The site addressed here, on 2-amino-4-hydroxy-6-hydroxymethyldihydropteridine pyrophosphokinase from Alphaproteobacteria, mixes nonpolar helical surface with charged side chains and exposed loops. A binder must cover the nonpolar part while leaving the polar groups either paired or open to water. All structures and effects on binding described here come from calculation, not experiment.

The target sequence is: MADALISLGSNIGDPLAALQKAIDHLSEDPAISIKKRSSFYRTTPVGPVAQDDFINAAVLISTSLQPDALMQILLDIETKMGRDRTHAVRFGPRVIDLDLILYDDVKQKSDLVELPHPRFRERAFVLVPLAELAPLWRVDDLTLLELAAQVGDQGVKRL

The starting design, a 64-residue minibinder, is: SEEEAFRRIYEFLMGRLKRLVERMEENGGELSEEDEEEAESLMIIMRIALMAVKDYLEEEEEQQ

The predicted pose of the binder on its target:
Amino acid sequence: MADALISLGSNIGDPLAALQKAIDHLSEDPAISIKKRSSFYRTTPVGPVAQDDFINAAVLISTSLQPDALMQILLDIETKMGRDRTHAVRFGPRVIDLDLILYDDVKQKSDLVELPHPRFRERAFVLVPLAELAPLWRVDDLTLLELAAQVGDQGVKRL
Amino acid sequence: SEEEAFRRIYEFLMGRLKRLVERMEENGGELSEEDEEEAESLMIIMRIALMAVKDYLEEEEEQQ
């Protein structure tokens, strides 16, 4: 059994409902057990294009799946949910983003997944929910809480 | 150790808070919108840190 941290995000439709549905899909797999769920966080998008706020969260899971198999399940959930929203019979935007951020102390780069996620250290909307779930989980020399404290303000607000 | 991690977190967060207070003093006792966002960010991280300390202390008491 391995512990993994998954980041979730949505800014389309009803993002809170989307995040909850994605968590439900994860829990339906018999090889996945949800250990903890973070609070929901809101992030105001930066940039010239008007967008709704993102809602972000994270889950801590226990799993017997190897990283590539777990990542495939995340991709399958994204595809399934992307087709259930506005343009289910056409090529519409994705309703949900699921990212595998950390999987025990594994370091790998496969065709499906790079672990640790290559850009999570720069993203408060990933780090803050992860630090809530596993504040003392170490990535190299720093805990997730230290990483979240160091990344600074990027407009993340707790709901 | 967990205690060393908590100490580094404390020092880092206090540094951010000190700088925020200095900017407020330079600005006549007011915070800009950007500084108000920093204050909210600090409150979120501080809450998470305090809950982590609470959990750590409860685990120590259970082992006694």
């Amino acid at each position: 059994m391995a512990d993994a941290l998954i980041s979730l995000g949505s800014n389309i439709g009803d993002p809170l409902a989307a995040l909850q549905k994605a968590i439900d899909h994860l829990s339906e797999d018999p090889a996945i057990s949800i250990k903890k769920r973070s609070s929901f966080y809101r992030t105001t998008p930066v940039g010239p294009v008007a967008q709704d706020d993102f809602i972000n969260a994270a889950v801590l899971i226990s799993t017997s799946l190897q990283p590539d198999a777990l990542m495939q399940i995340l991709l399958d959930i994204e595809t399934k949910m992307g087709r259930d929203r506005t343009h289910a019979v056409r090529f519409g935007p994705r309703v949900i983003d699921l990212d595998l951020i950390l999987y025990d102390d594994v370091k790998q780069k496969s065709d499906l997944v790079e672990l640790p996620h290559p850009r999570f250290r720069e993203r408060a909307f990933v780090l803050v929910p992860l630090a809530e779930l596993a504040p003392l989980w170490r990535v190299d020399d720093l805990t997730l809480l230290e990483l979240a404290a160091q990344v600074g303000d990027q407009g993340v607000k707790r709901l | 150790s967990e205690e060393e991690a908590f100490r580094r977190i404390y020092e880092f967060l206090m540094g951010r808070l000190k700088r925020l207070v200095e900017r407020m003093e330079e600005n006549g006792g007011e915070l800009s919108e950007e500084d108000e966002e920093e204050a909210e960010s600090l409150m979120i991280i501080m809450r998470i840190a305090l809950m982590a300390v609470k959990d750590y202390l409860e685990e120590e008491e259970e082992q006694q």

The binder meets the site with two helices. Below, residues numbered up to 64 are the binder's, and those above 100 are the target's. Each variant is made from, and compared with, the best design so far, called the working design.

The first variant has serine in place of Ala5, a first-helix residue that only grazes the target's Arg138, Thr143 and Glu146. Predicted binding is essentially unchanged, and the mutation is not kept. The serine forms hydrogen bonds with Thr143 and Glu146, but these may only repay the cost of taking polar groups out of water.

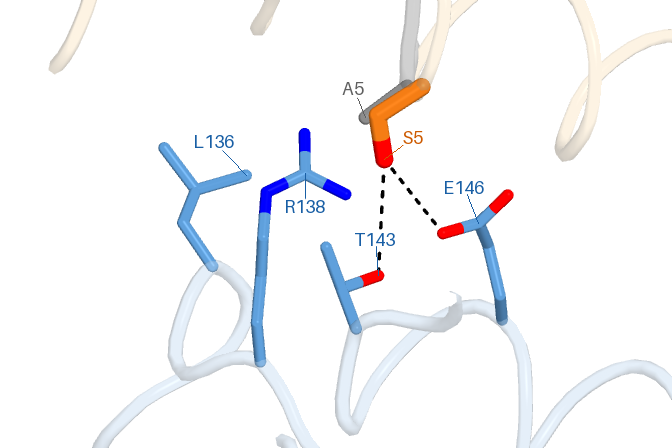
Serine in place of Ala5, with the old side chain in gray, the new one in orange and the target's Arg138, Thr143 and Glu146 in blue. In every panel, a dashed line is a polar contact in that particular model; the text goes by what most predictions agree on, which may be fewer bonds.

The next variant combines tyrosine in place of Arg8 with histidine in place of Ile45. Arg8 forms a salt bridge with Glu146 near the like-charged Arg138, while Ile45, on the second helix, rests against Ala148 and Ala149. The result is a large predicted loss. No reliable binding mode emerges, so the removal of the salt bridge cannot be separated from the arrival of a polar ring at a nonpolar contact.

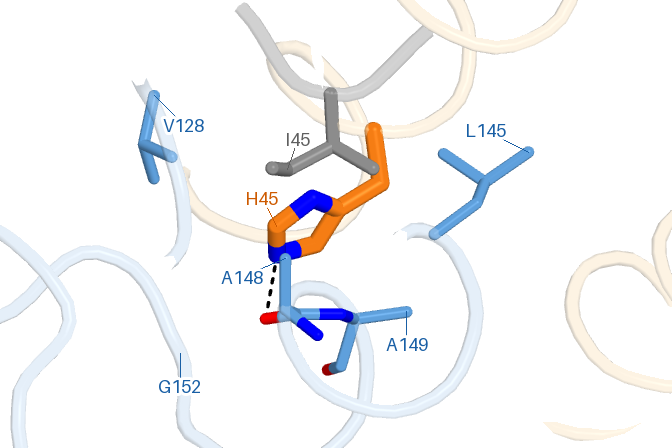
Histidine in place of Ile45, with the target's Val128, Leu145, Ala148 and Ala149.

Lysine in place of Glu38 is then paired with tyrosine in place of Ala52, both on the second helix. Glu38 lies at the fringe of Asp153, and Ala52 sits against Pro135. This variant also gives a large predicted loss, and its position on the target is uncertain. Tyrosine may be too bulky beside the proline, though the charge reversal could also be responsible.

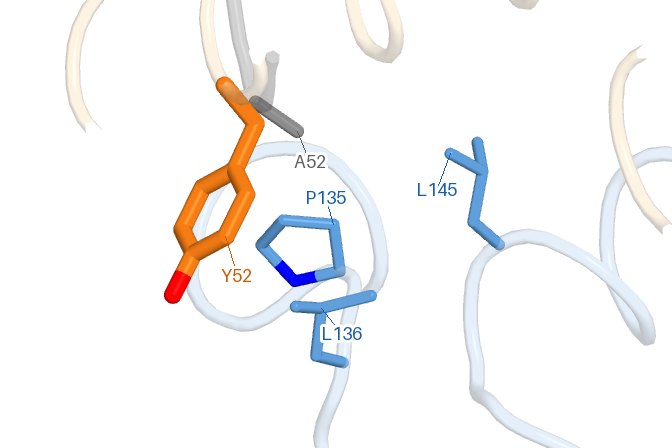
Tyrosine in place of Ala52, with the target's Pro135, Leu136 and Leu145.

Threonine in place of Phe12 alters a first-helix residue that lies over Ala149 and Gln150. A large predicted gain follows, and this variant becomes the working design. Threonine touches the same residues, so the contacts alone do not explain the improvement. A small, partly polar side chain plausibly fits this helical surface better than an aromatic ring does.

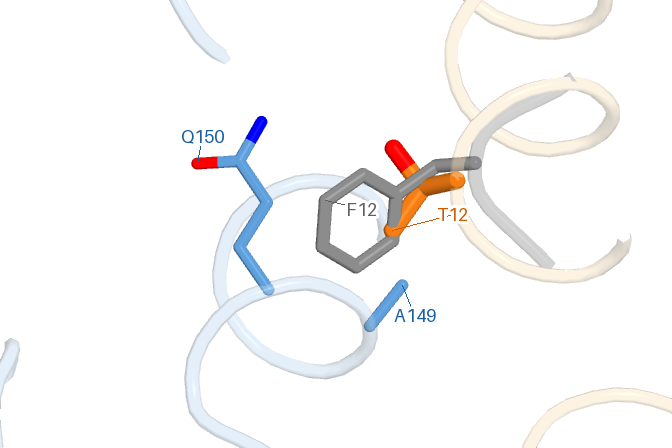
Threonine in place of Phe12, with the target's Ala149 and Gln150.

Arginine in place of Ile45 changes the side chain that covers Ala148 and Ala149. The predicted loss is large, and the isoleucine stays. Arginine makes hydrogen bonds to the backbone of Ala148, Val151, Gly152 and Asp153, while neighboring contacts shift and the binder's Ser1 loses its hydrogen bond to Arg138. The new bonds probably fail to compensate for confining a charge where a compact nonpolar group sat.

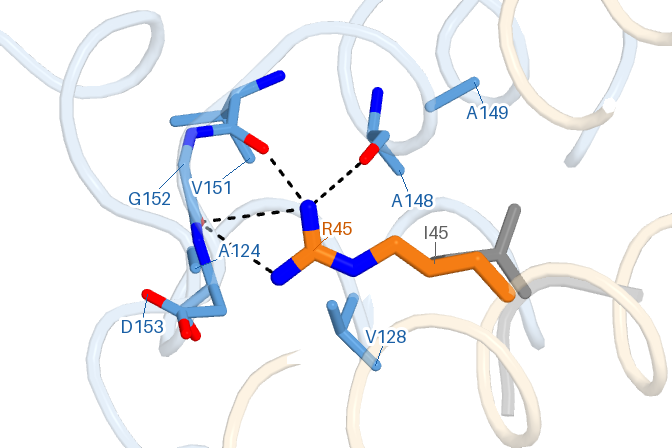
Arginine in place of Ile45, with the target's Val128, Ala148, Ala149, Val151, Gly152 and Asp153.

Another variant carries tyrosine in place of Arg8 and lysine in place of Arg47. Arg8 lies along Glu146 and pairs with its charge, whereas Arg47, on the second helix, is close to the like-charged Arg158. Together they produce a large predicted loss. Tyrosine still contacts Glu146 and adds a hydrogen bond to Gln150, but the salt bridge is gone and Thr12 no longer reaches Gln150. Lysine leaves the charge conflict in place. The tyrosine ring may crowd the site, although neither mutation is tested alone.

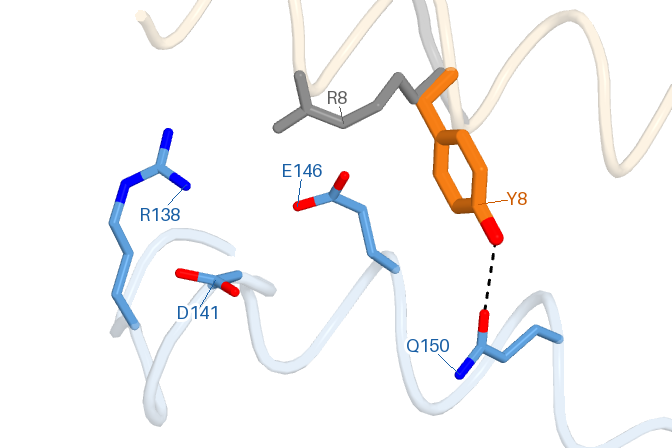
Tyrosine in place of Arg8, with the target's Arg138, Glu146 and Gln150.

Aspartate in place of Glu40 shortens a second-helix side chain that, in the working design, only skims Lys157. The prediction hardly moves, and glutamate is retained. Aspartate has the same charge and the same marginal contact, which suggests that length matters little here.

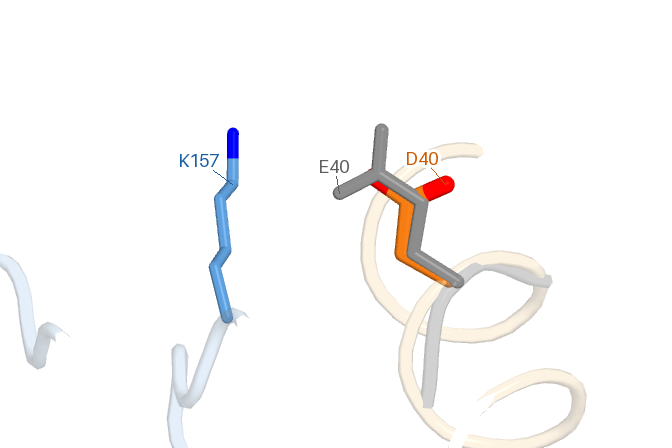
Aspartate in place of Glu40, with the target's Lys157.

Serine in place of Leu13 affects the first helix where it leans on Ala149. The variant shows a large predicted loss and cannot be placed dependably on the target. A small polar residue probably leaves a gap over the alanine, and it may also weaken packing between the binder's own helices.

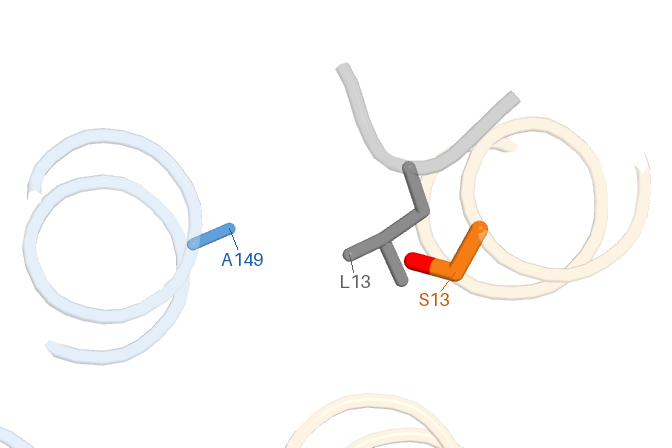
Serine in place of Leu13, with the target's Ala149.

Histidine in place of Arg8 comes with valine in place of Glu40, replacing the salt-bridge partner of Glu146 and a loose neighbor of Lys157. There is no clear predicted gain or loss, so the working design stands. Histidine lies against Glu146 and forms hydrogen bonds with it and with Gln150, while valine remains peripheral. The salt bridge thus appears replaceable, perhaps because histidine keeps a polar link to Glu146 without a full positive charge near Arg138.

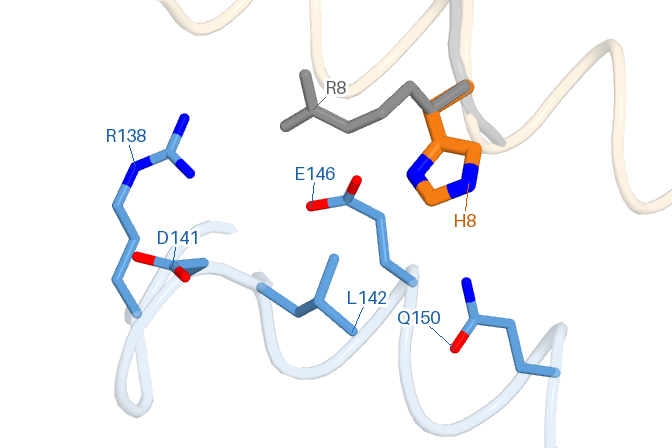
Histidine in place of Arg8, with the target's Arg138, Glu146 and Gln150.

Tyrosine in place of Glu40 puts a ring at the position that brushes Lys157. Predicted binding stays level, and the mutation is set aside. The tyrosine settles against Lys157 and forms a hydrogen bond with the backbone of Arg158. These contacts may be too exposed to water to add much.

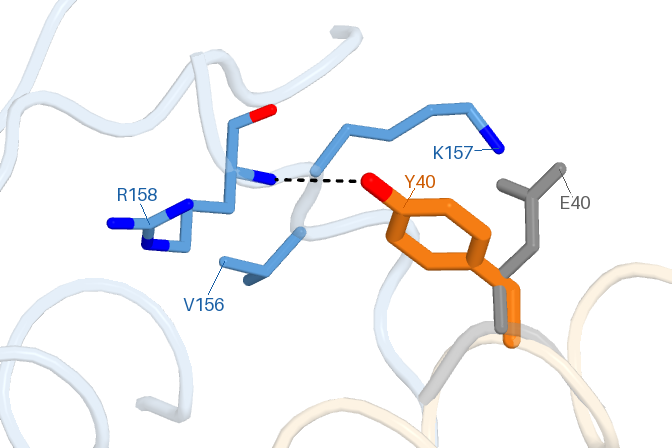
Tyrosine in place of Glu40, with the target's Val156, Lys157 and Arg158.

Arginine in place of Ile9 changes a first-helix residue in contact with Leu145 and Glu146. It brings a large predicted loss, with no trustworthy model of the complex. Although Glu146 offers an opposite charge, the space beside Leu145 is probably too tight and nonpolar for arginine.

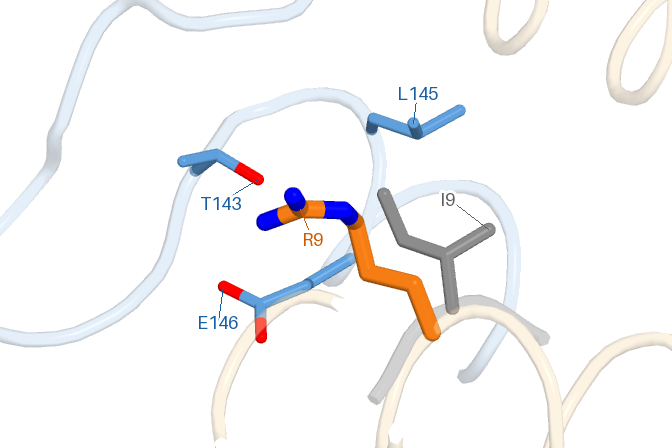
Arginine in place of Ile9, with the target's Thr143, Leu145 and Glu146.

Alanine in place of Ile9 trims the same contact with Leu145 and Glu146 to a methyl group. This yields a predicted gain and is carried forward along with Thr12. Alanine keeps only the Leu145 contact, but the binder's Phe6 and Ala49 now reach Leu145 as Ile48 leaves it, and Ile45 meets Val128. The smaller residue seems to let both helices settle into a better fit.

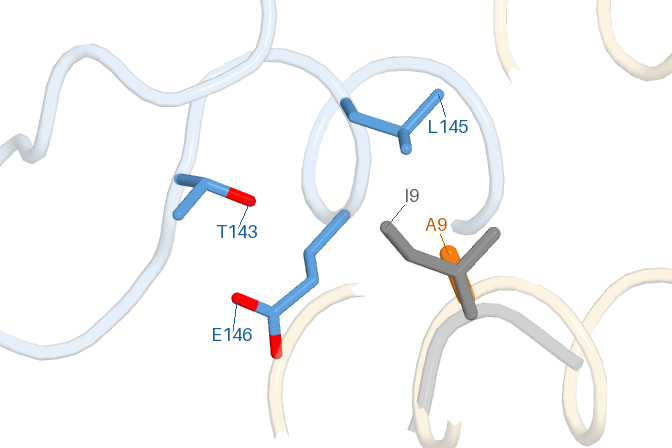
Alanine in place of Ile9, with the target's Thr143, Leu145 and Glu146.

Arginine in place of Ile45 is tested on this new background, where the isoleucine contacts Val128 as well as Ala148 and Ala149. The outcome is a predicted loss, milder than before. Arginine touches Val128 and Val151 and repeats its backbone hydrogen bonds, while the binder's Arg16 trades contact with Gly152 for a hydrogen bond to the Val151 backbone. Again, the polar bonds seem a poor substitute for nonpolar packing.

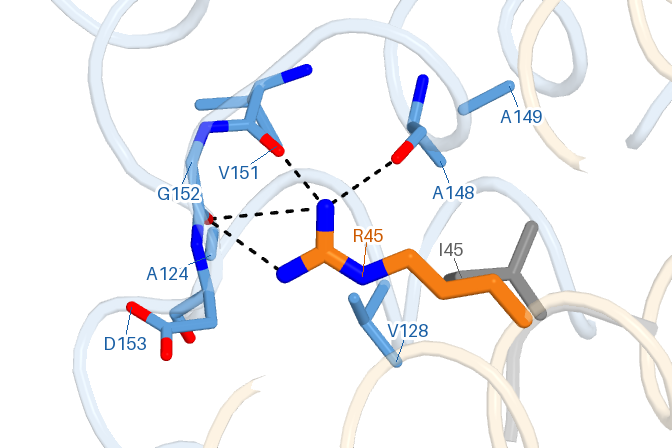
Arginine in place of Ile45, with the target's Val128, Ala148, Val151, Gly152 and Asp153.

Aspartate in place of Glu38 is combined with arginine in place of Glu40. The original residues make only glancing contacts, Glu38 with Asp153 and Glu40 with Val156, Lys157 and Arg158. The pair gives a predicted loss and is dropped. Aspartate stays marginal, and arginine finds no lasting partner. Repulsion from Lys157 and Arg158 would fit the tolerance of acidic and neutral residues at position 40, but Asp38 may contribute.

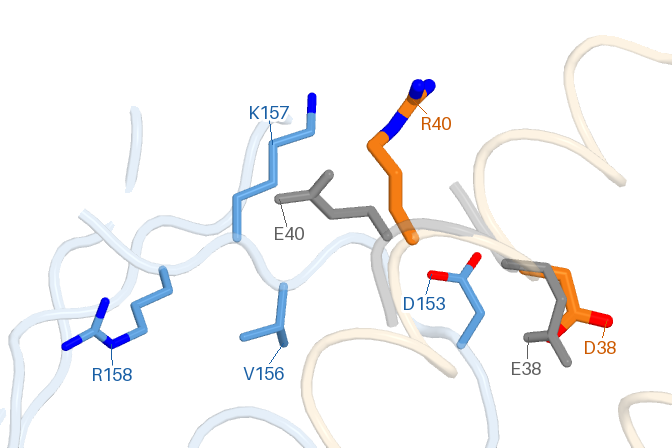
Arginine in place of Glu40 and aspartate in place of Glu38, with the target's Asp153, Lys157 and Arg158.

Serine in place of Ala5 returns alongside serine in place of Glu37. Ala5 is just within reach of Arg138, Thr143 and Glu146, and Glu37, on the second helix, holds a negative charge near Asp153. A predicted gain makes this the working design. Ser5 forms hydrogen bonds with Thr143 and Glu146, while Ser37 and the backbone of Glu38 form them with Asp153. Because Ser5 alone was neutral earlier, relief of the repulsion at Asp153 is the likelier cause, though Ser37 is never tested by itself.

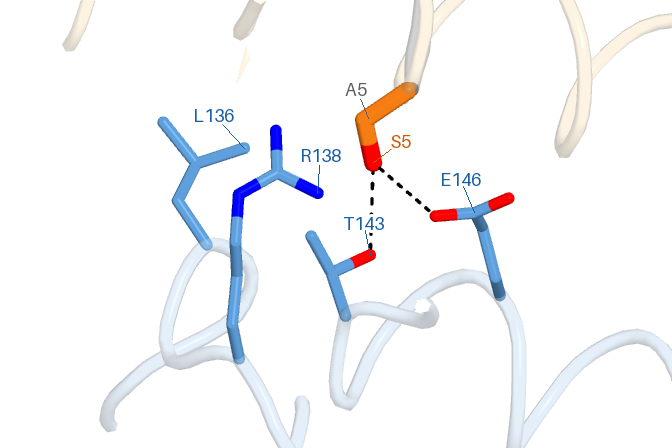
Serine in place of Ala5, with the target's Arg138, Thr143 and Glu146.

Alanine in place of Glu2 accompanies lysine in place of Ala52, at positions that touch Leu136 and Pro135, respectively. The variant registers a predicted loss and is not adopted. Ala2 still meets Leu136 and lysine spans Pro135 and Leu136, but Ile45 loses Val128. The longer side chain may shift the second helix, although the removal of Glu2 could also matter.

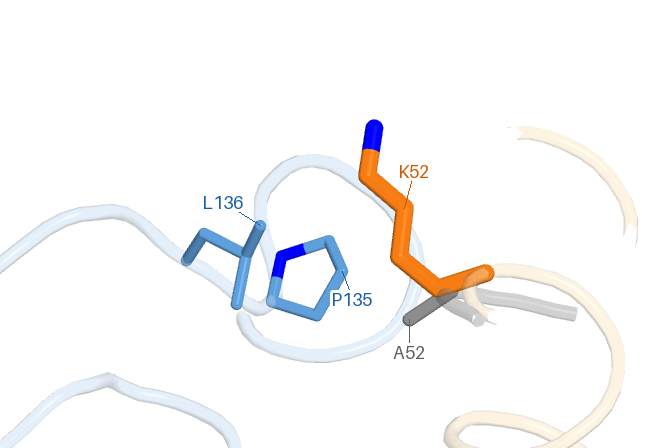
Lysine in place of Ala52, with the target's Pro135 and Leu136.

The best design carries Ser5, Ala9, Thr12 and Ser37, and shows a large predicted gain over the start with a confidently modelled interface. Its sequence is: SEEESFRRAYETLMGRLKRLVERMEENGGELSEEDESEAESLMIIMRIALMAVKDYLEEEEEQQ

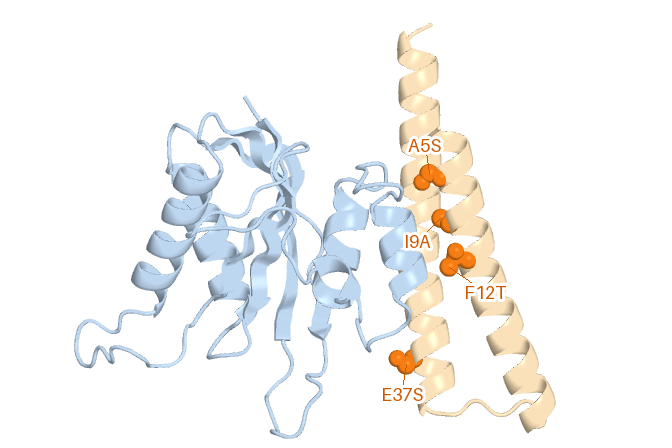
The final complex, with the target in pale blue, the binder in pale orange and the side chains that differ from the start as orange spheres.

The predictions favor a binder that fits closely over the target's Val128, Leu145, Ala148 and Ala149. That calls for small side chains at binder positions 9 and 12 and nonpolar ones at 13 and 45, with Phe6, Ile48 and Ala49 completing the modelled nonpolar surface. Alanine is the safer choice at 52, beside Pro135, although larger residues appear there only in paired mutations.

At the rim, the predictions favor arginine or histidine at 8, facing Glu146, and serine at 37, facing Asp153. Position 5 accepts alanine or serine, and position 40 accepts the acidic and neutral residues tried. They disfavor arginine at 9 or 45, serine at 13 and, less certainly, tyrosine at 8 or a positive charge at 40. Added hydrogen bonds do not by themselves improve predicted binding, least of all when they replace nonpolar packing.